Editing a nanobody against a VapC family toxin

The target was a VapC family toxin from a type II toxin-antitoxin system of Longimicrobium sp., or possibly one domain of it. Its modelled binding site brought together the N-terminal tail, a helix bearing both nonpolar and charged side chains, and the C-terminal region.

Target sequence: MPKPRIYLDTTIPSAFHTDRADPDMIERRATTRIWWDVAARSFELVVSDVVLQELSDGRPEQALLRLELVKNLRRLRSGPAELATALAYMRQKVMPGNPLADALHLAIASHQRCDVLVTWNYHHLANPNKLDRIKKLNAGMGLFLPRILTPKQLLEGG

Starting nanobody sequence: QVQLVESGGGLVRPGGSLRLSCAASGSTSGIFSMGWYRQAPGKQRELVARIFNVGLLYYADSVKGRFTISRDNAKNAVYLQMNSLKPEDTAVYYCNAIDVSGGTNDYWGQGTQVTVSS

This is the structural model for those sequences.
Amino acid sequence: MPKPRIYLDTTIPSAFHTDRADPDMIERRATTRIWWDVAARSFELVVSDVVLQELSDGRPEQALLRLELVKNLRRLRSGPAELATALAYMRQKVMPGNPLADALHLAIASHQRCDVLVTWNYHHLANPNKLDRIKKLNAGMGLFLPRILTPKQLLEGG
Amino acid sequence: QVQLVESGGGLVRPGGSLRLSCAASGSTSGIFSMGWYRQAPGKQRELVARIFNVGLLYYADSVKGRFTISRDNAKNAVYLQMNSLKPEDTAVYYCNAIDVSGGTNDYWGQGTQVTVSS
């Protein structure tokens, strides 16, 4: 049996290398780095082509640092099935207000049987009603729903 | 400073069952995961099962479906229920904890012998 598979959304490499100086971002960076140290030896960390595309946007120096961090992780590809699932989330309005990229992250993690989608975008993704409806939609497609957790929740168990 | 104490090892016939226990004591609030390794004579130590503080589980392929890891958070204890035991499961079983409160640190128990023999 492989290690638990953890899908990293774009917020994780971004937090690892953030150069923002406000206290909340400094704490988030520190927490992300502690989590990364134990996660790399405990889990199978994966990213997707969508994550790599998002990481390429923005300042070139930051993009290079973030891409270097994840360069050796397994890259999950977004294919027609994943896109169809993400579009179903949007059409059924089970992810209201979320951009298509968020729906793609969750669809890829579902199809590729990731145990956790780890993200700092927790409050946007993890409304209980939203997740219950997505879980039912996934079950109808033969998919389970990954848990959505922050690095802090993974370190603390909460 | 985490101390781990294993118990529950012994001699059992093939097809039998054993339950291993591991109690953690000391500064346990930073424990990220606990698990079981085993080492047979002449072999390298291998990870058998691990439970993370968020409830995620790992099992080696050789034990999947036969072994179950569980945790009692109130007692800071983990258990390994071993069913359908085979002679190949004969080994010293070690409890391990990974702690993250002061950097990343591993802690190990003294080991408990499991012998599966007719």
């Amino acid at each position: 049996m492989p290690k638990p598979r953890i899908y990293l959304d774009t917020t994780i490499p971004s937090a690892f290398h953030t150069d923002r100086a406000d206290p909340d971002m400094i704490e988030r960076r520190a927490t992300t780095r502690i989590w990364w140290d134990v996660a790399a030896r405990s889990f199978e960390l994966v990213v997707s082509d969508v994550v790599l595309q998002e990481l390429s946007d923005g300042r070139p120096e930051q993009a290079l640092l973030r891409l270097e961090l994840v360069k050796n992780l397994r890259r999950l590809r977004s294919g027609p099935a994943e896109l169809a699932t993400a579009l179903a989330y949007m059409r059924q309005k089970v992810m209201p207000g979320n951009p298509l990229a968020d729906a793609l992250h969750l669809a890829i993690a579902s199809h590729q049987r990731c145990d956790v989608l780890v993200t700092w975008n927790y409050h946007h993704l993890a409304n209980p009603n939203k997740l219950d409806r997505i879980k039912k939609l996934n079950a109808g497609m033969g998919l389970f729903l990954p848990r959505i957790l922050t690095p802090k929740q993974l370190l603390e168990g909460g | 400073q985490v101390q781990l104490v294993e118990s529950g090892g012994g001699l059992v016939r093939p097809g039998g069952s054993l339950r291993l226990s591991c109690a953690a004591s000391g500064s346990t609030s930073g424990i990220f995961s606990m698990g079981w390794y085993r080492q047979a004579p002449g072999k390298q130590r291998e990870l058998v099962a691990r439970i993370f503080n968020v409830g995620l589980l790992y099992y080696a392929d050789s034990v999947k479906g036969r072994f179950t890891i569980s945790r009692d958070n109130a007692k800071n204890a983990v258990y390994l229920q071993m069913n359908s035991l085979k002679p190949e499961d004969t080994a010293v079983y070690y409890c391990n904890a990974i702690d993250v409160s002061g950097g990343t640190n591993d802690y190990w128990g003294q080991g408990t012998q499991v012998t599966v023999s007719s």

All structures and binding effects here were computed, not measured, and could be mistaken. Numbering runs sequentially along each chain and follows no antibody scheme.

In the starting model, binder Phe32 in CDR1 and Val100 in CDR3 covered a nonpolar patch around target Val38 and Leu155. CDR2 reached both ends of the target chain, while binder Thr104 and Asp106 in CDR3 met the charged residues of the helix.

The first variant combined Y59E in CDR2 with V100T in CDR3, and the predicted outcome was a gain of affinity. Binder Tyr59 had only grazed target Met1, whereas Glu59 formed a backbone-to-backbone hydrogen bond with it, and framework residues Asp61 and Lys64 let go of it. Thr100, branched like valine but more polar, stayed against target Val38 and Leu155 and also reached Ile34. Either edit may have supplied the gain, and both were carried forward in the running best.

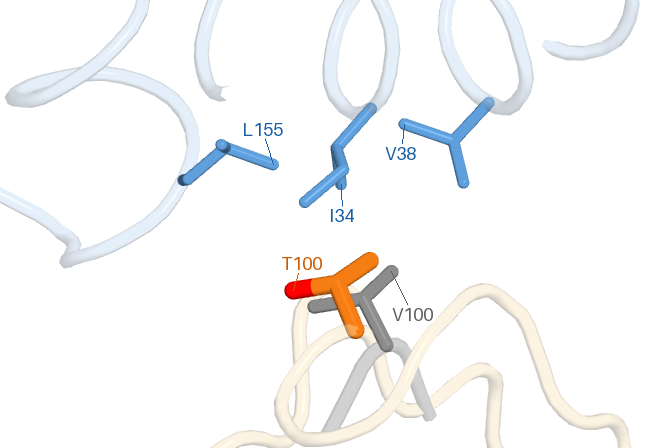
V100T beside target Ile34, Val38 and Leu155, with the old side chain in gray, the new one in orange and target residues in blue. Throughout, dashed lines are the polar contacts of just the one model drawn; the description keeps to bonds found in a majority of the models.

What F52Y with V54D did to predicted binding, relative to the running best, was reduce it sharply. In CDR2, Phe52 had rested on target Ser42 and Phe43. Binder Val54 had lain against target Leu154 and Gly157, its backbone hydrogen-bonded to Arg147. The variant could not be placed reliably. Burying a new hydroxyl or carboxylate may have been costly, even with an arginine nearby.

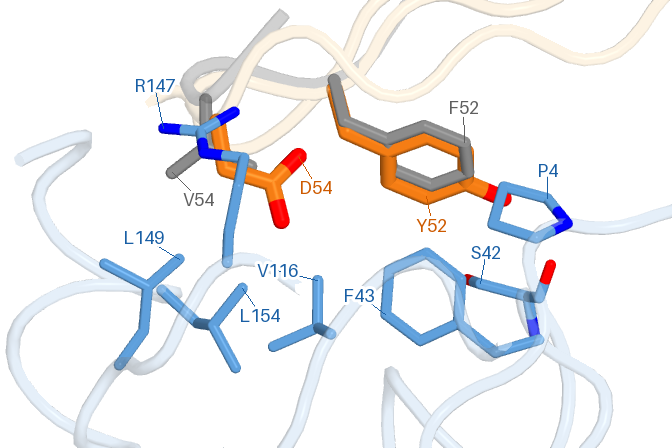
F52Y and V54D overlaid on the earlier pose, near target Ser42, Phe43, Arg147 and Leu154.

With L57I in CDR2 and T104I in CDR3, the binder was predicted to underperform the running best by a wide margin. Leu57 had leaned on target Met1, but Ile57 only brushed Met1 and Pro4. Binder Ile104 touched target Asp37 and Val38 but lacked the hydroxyl that had hydrogen-bonded to Asp37, and binder Thr100 lost target Ile34. This pair alone could not show which change mattered.

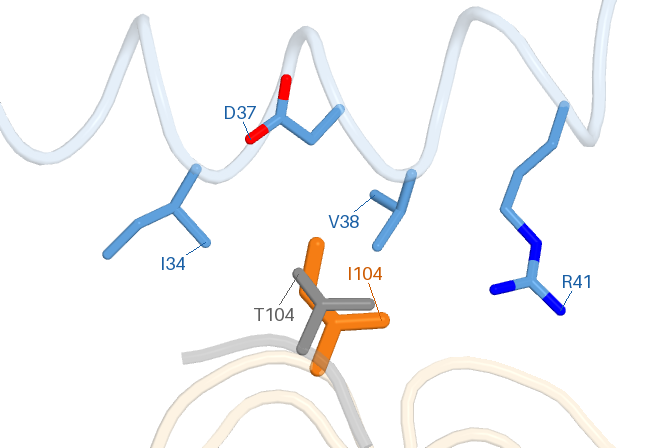
T104I with target Ile34, Asp37, Val38 and Arg41.

Modelled binding strength for the L57I and E59Y variant was far lower than for the running best. Both edited residues had held target Met1, Leu57 by packing and Glu59 through its backbone, and no dependable complex emerged. Tyrosine had been compatible with the starting pose, which cast some suspicion on isoleucine, whose branch close to the backbone may fit poorly at position 57.

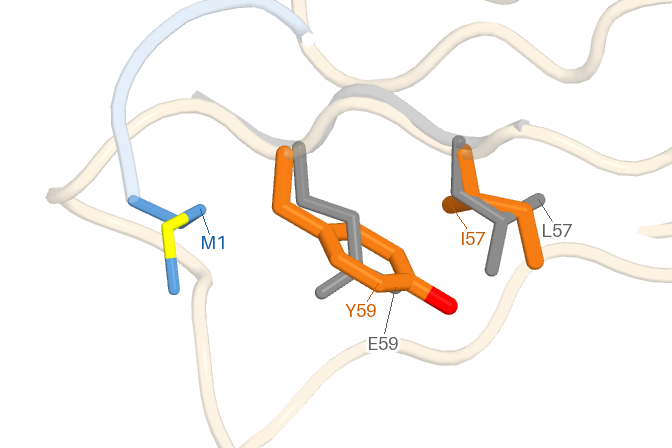
L57I and E59Y beside target Met1.

The computed effect of F32W with D106F on binding was strongly negative. Binder Phe32 had nestled among target Val38, Phe43, Leu154 and Leu155, and binder Asp106 had formed a salt bridge with target Arg41. The new contacts were uncertain, but tryptophan may have crowded the patch, and phenylalanine could not have preserved the charge pairing.

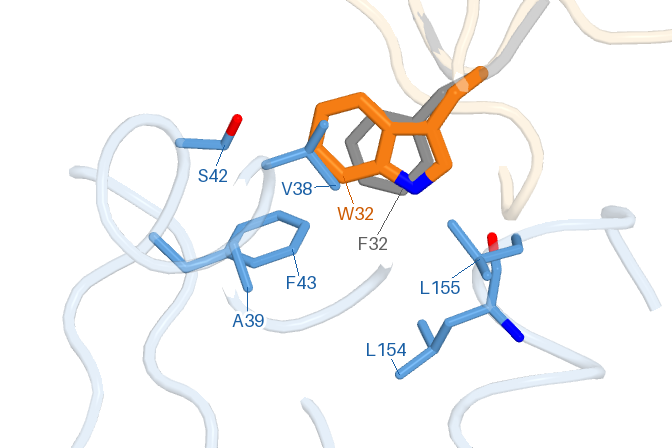
F32W overlaid on the earlier pose, among target Val38, Phe43, Leu154 and Leu155.

Incorporating L57H and I98L was expected to reduce affinity. Binder His57 still lay against target Met1. In CDR3, Leu98 settled onto target Val38 and Arg41, which Ile98 had scarcely reached, while binder Phe32 lost target Leu154. Closer packing in one spot may have disturbed it in another, though the contacts did not clearly explain the decline.

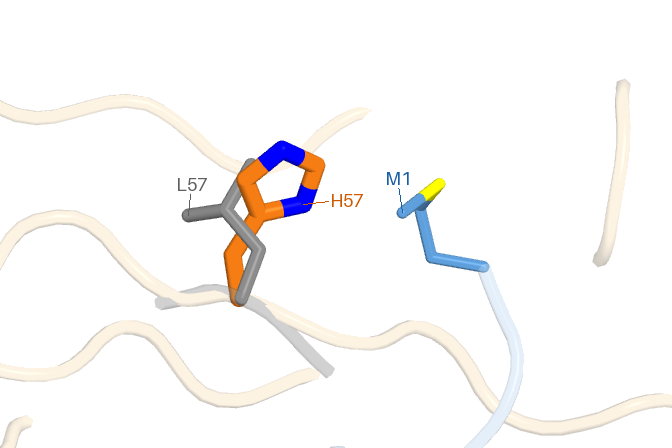
L57H beside target Met1.

For N53Y with I98Y, the predicted outcome was a large loss of affinity. Asn53 in CDR2 had hydrogen-bonded to the backbone of target Leu155 and touched Gly157, while binder Ile98 had sat at the fringe of target Val38 and Arg41. The variant found no convincing position, perhaps because the aromatic rings needed more room than these sites offered.

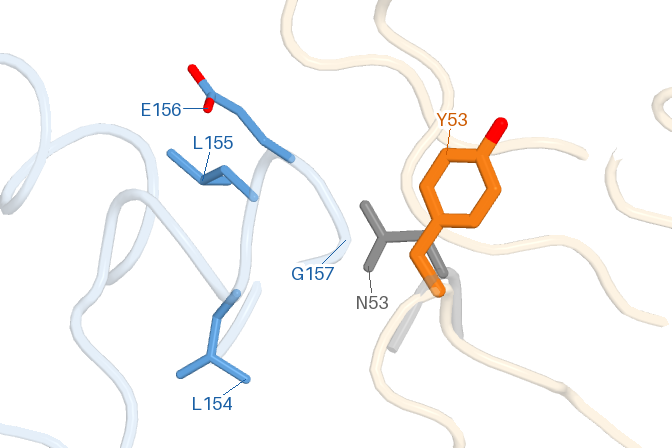
N53Y overlaid on the earlier pose, near target Leu154, Leu155, Glu156 and Gly157.

Relative to the running best, V54A with D99T greatly reduced modelled binding. No trustworthy pose remained. Alanine could in principle keep the backbone bond to target Arg147, but offered less surface to target Leu154. Binder Asp99 had made no lasting target contact, so any effect there may have come through the shape of CDR3.

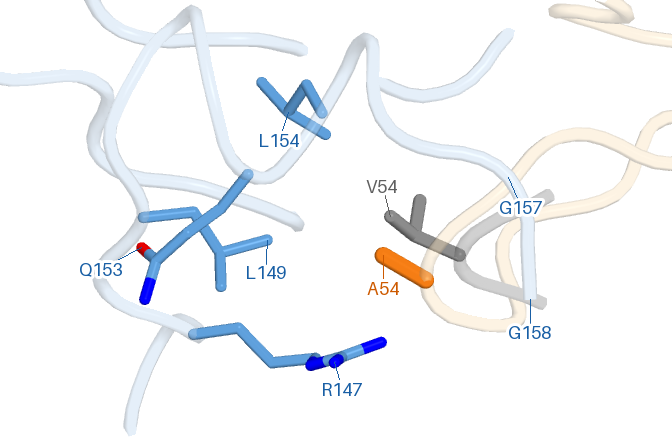
V54A with target Arg147, Leu149, Leu154 and Gly157.

With T100R and D106N in place, the binder fell far short of the running best in predicted affinity. Binder Thr100 had fitted against target Ile34, Val38 and Leu155, an unpromising setting for a long, charged arginine. Asn106 resembled aspartate in shape but lacked the charge that had paired with target Arg41. With the complex unresolved, both explanations remained inferences.

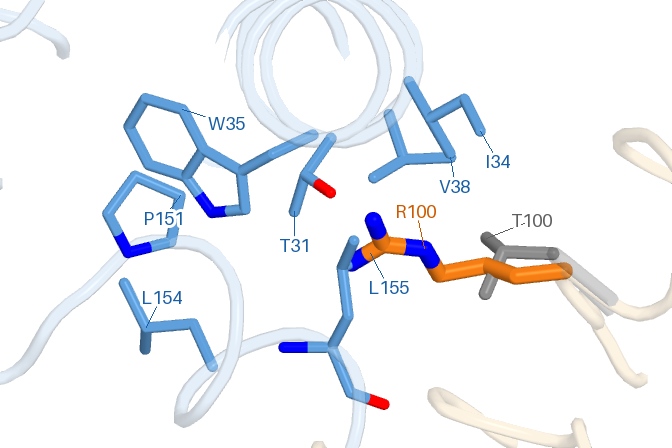
T100R overlaid on the earlier pose, near target Ile34, Trp35, Val38 and Leu155.

Computed binding for the Y58P and T100V variant appeared much weaker than for the running best. Binder Tyr58 had lain along target Lys3, and the variant had no reliable placement. Valine at position 100 had already fitted against target Val38 and Leu155 in the starting design, so proline was the likelier cause. It restricts the backbone and removes an amide hydrogen, which may have distorted CDR2.

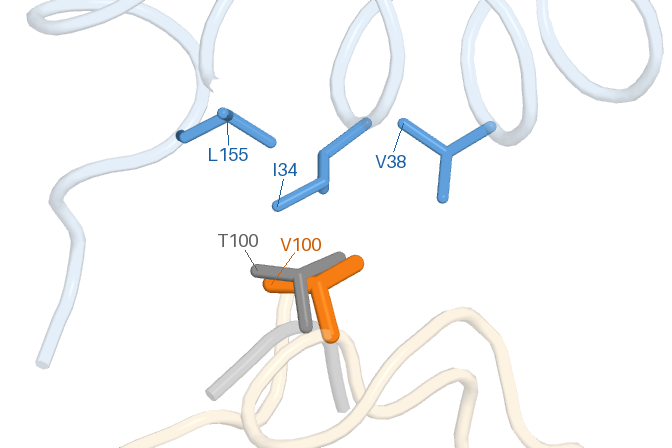
T100V with target Ile34, Val38 and Leu155.

The predicted effect of F32Q with L56K was severely negative. Binder Phe32 had covered the central nonpolar patch, and Leu56 in CDR2 had rested on target Pro4 and Phe43. The model gave no credible arrangement, plausibly because an amide and a charged amine were poor replacements for the hydrophobic groups around target Phe43.

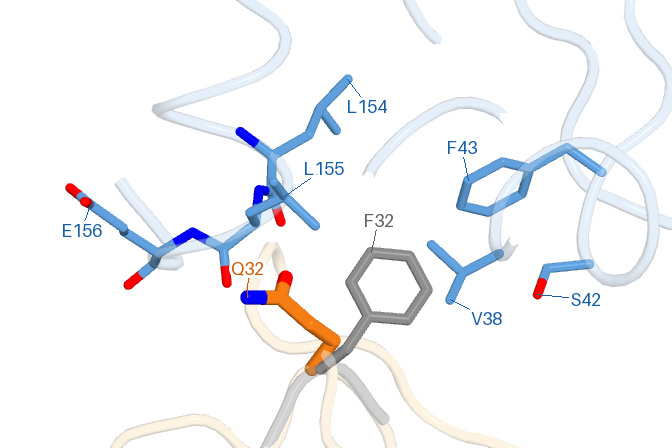
F32Q overlaid on the earlier pose, among target Val38, Phe43, Leu154 and Leu155.

Incorporating V54L and I98Y was expected to cut affinity steeply. Leucine kept the nonpolar character of binder Val54 but may have been too long for its place beside target Leu154 and Gly157. No firm pose was available to check this, and I98Y, near target Val38 and Arg41, had already appeared in another large loss.

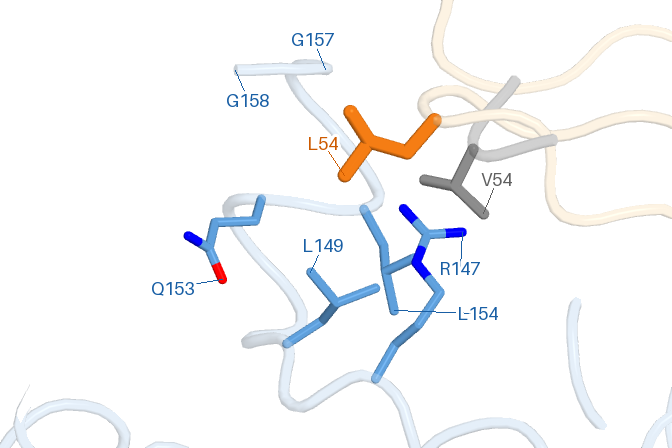
V54L with target Arg147, Leu149, Leu154 and Gly157.

Pairing N53G with V54A gave a large predicted loss of affinity. Both edits trimmed the part of CDR2 that had gripped target Leu154, Leu155 and Gly157, and the binder's placement became uncertain. Glycine had no side chain to offer a hydrogen bond and may also have loosened the loop.

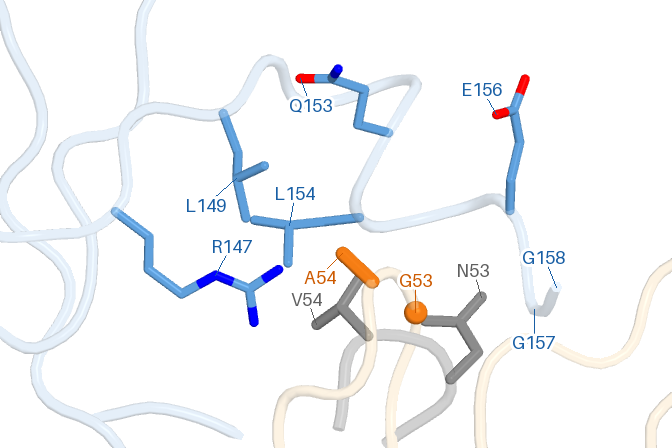
V54A and N53G near target Arg147, Leu154, Glu156 and Gly157.

What N53S with Y58M did to modelled binding was reduce it. The shorter Ser53 hydrogen-bonded to the backbone of target Leu154 instead of Leu155, and binder Met58 touched target Met1 and Pro4 as well as Lys3. Binder Leu47 gained target Met1, and binder Phe52 gained target Pro4. However, binder Glu59 lost its backbone bond, and binder Phe32 and Thr100 lost target Leu154 and Ile34, respectively. Extra packing on the tail apparently did not make up for the rearrangement.

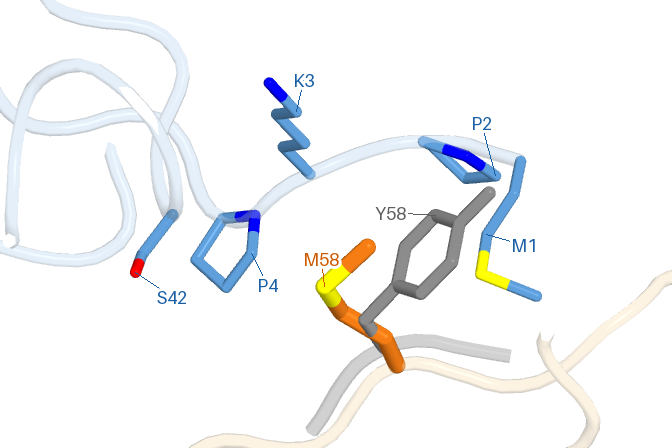
Y58M with target Met1, Pro2, Lys3 and Pro4.

With Y58E and T104I in place, the binder was predicted to outperform the running best, and both edits were kept. Glu58 stayed against target Lys3, where its opposite charge may have helped, although no salt bridge appeared. Ile104 again traded the hydrogen bond to target Asp37 for packing. Binder Phe52 and Glu59 gained packing on target Pro4 and Met1, respectively, while binder Phe32 and Thr100 lost target Leu154 and Ile34. Those lost contacts were evidently dispensable, and the earlier setback with T104I now pointed more toward L57I.

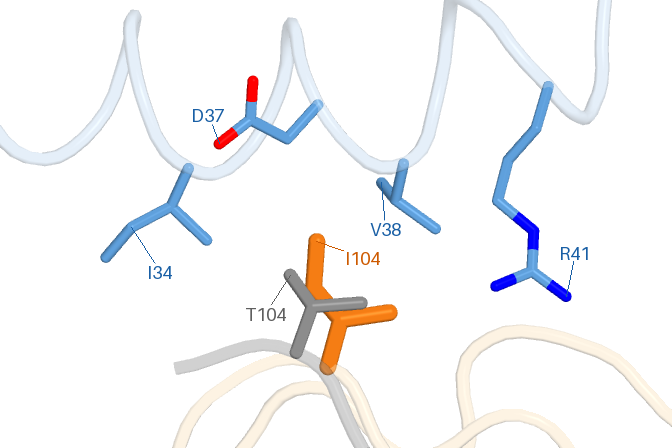
T104I beside target Ile34, Asp37, Val38 and Arg41.

This last variant, carrying Y58E, Y59E, V100T and T104I, was the best overall. It was predicted to bind far better than the start, with moderate confidence in its modelled interface.

Final sequence: QVQLVESGGGLVRPGGSLRLSCAASGSTSGIFSMGWYRQAPGKQRELVARIFNVGLLEEADSVKGRFTISRDNAKNAVYLQMNSLKPEDTAVYYCNAIDTSGGINDYWGQGTQVTVSS

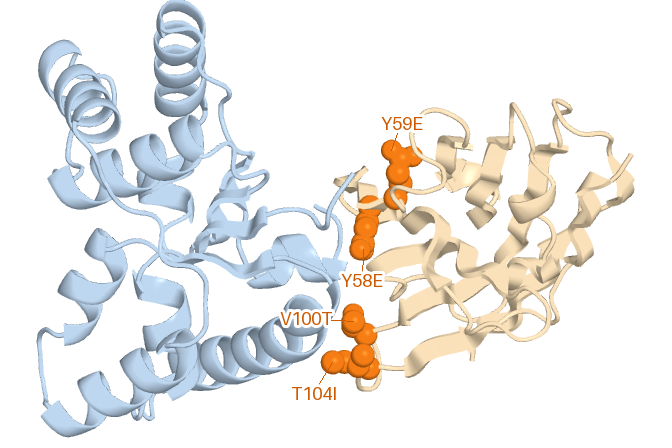
The final complex, with the target in pale blue, the binder in pale orange and side chains that differ from the start as orange spheres.

The predictions favored a binder that covered target Val38, Phe43 and Leu155 with hydrophobic or compact side chains, namely Phe32, Phe52 and Thr100, supported by Leu56 on target Pro4. They favored keeping binder Asn53 and Val54 against the target's C-terminal region, Leu57 beside its N-terminal tail, and the acidic Asp106 opposite target Arg41. Glutamates at binder positions 58 and 59 suited the tail, and isoleucine at 104 was accommodated on the helix. Because edits came in pairs, none was shown to help or harm alone. With that limit, the predictions argued against new charges on the nonpolar surfaces, bulkier rings at binder positions 32, 53 and 98, resizing Val54, proline at 58, and removing the charge at 106.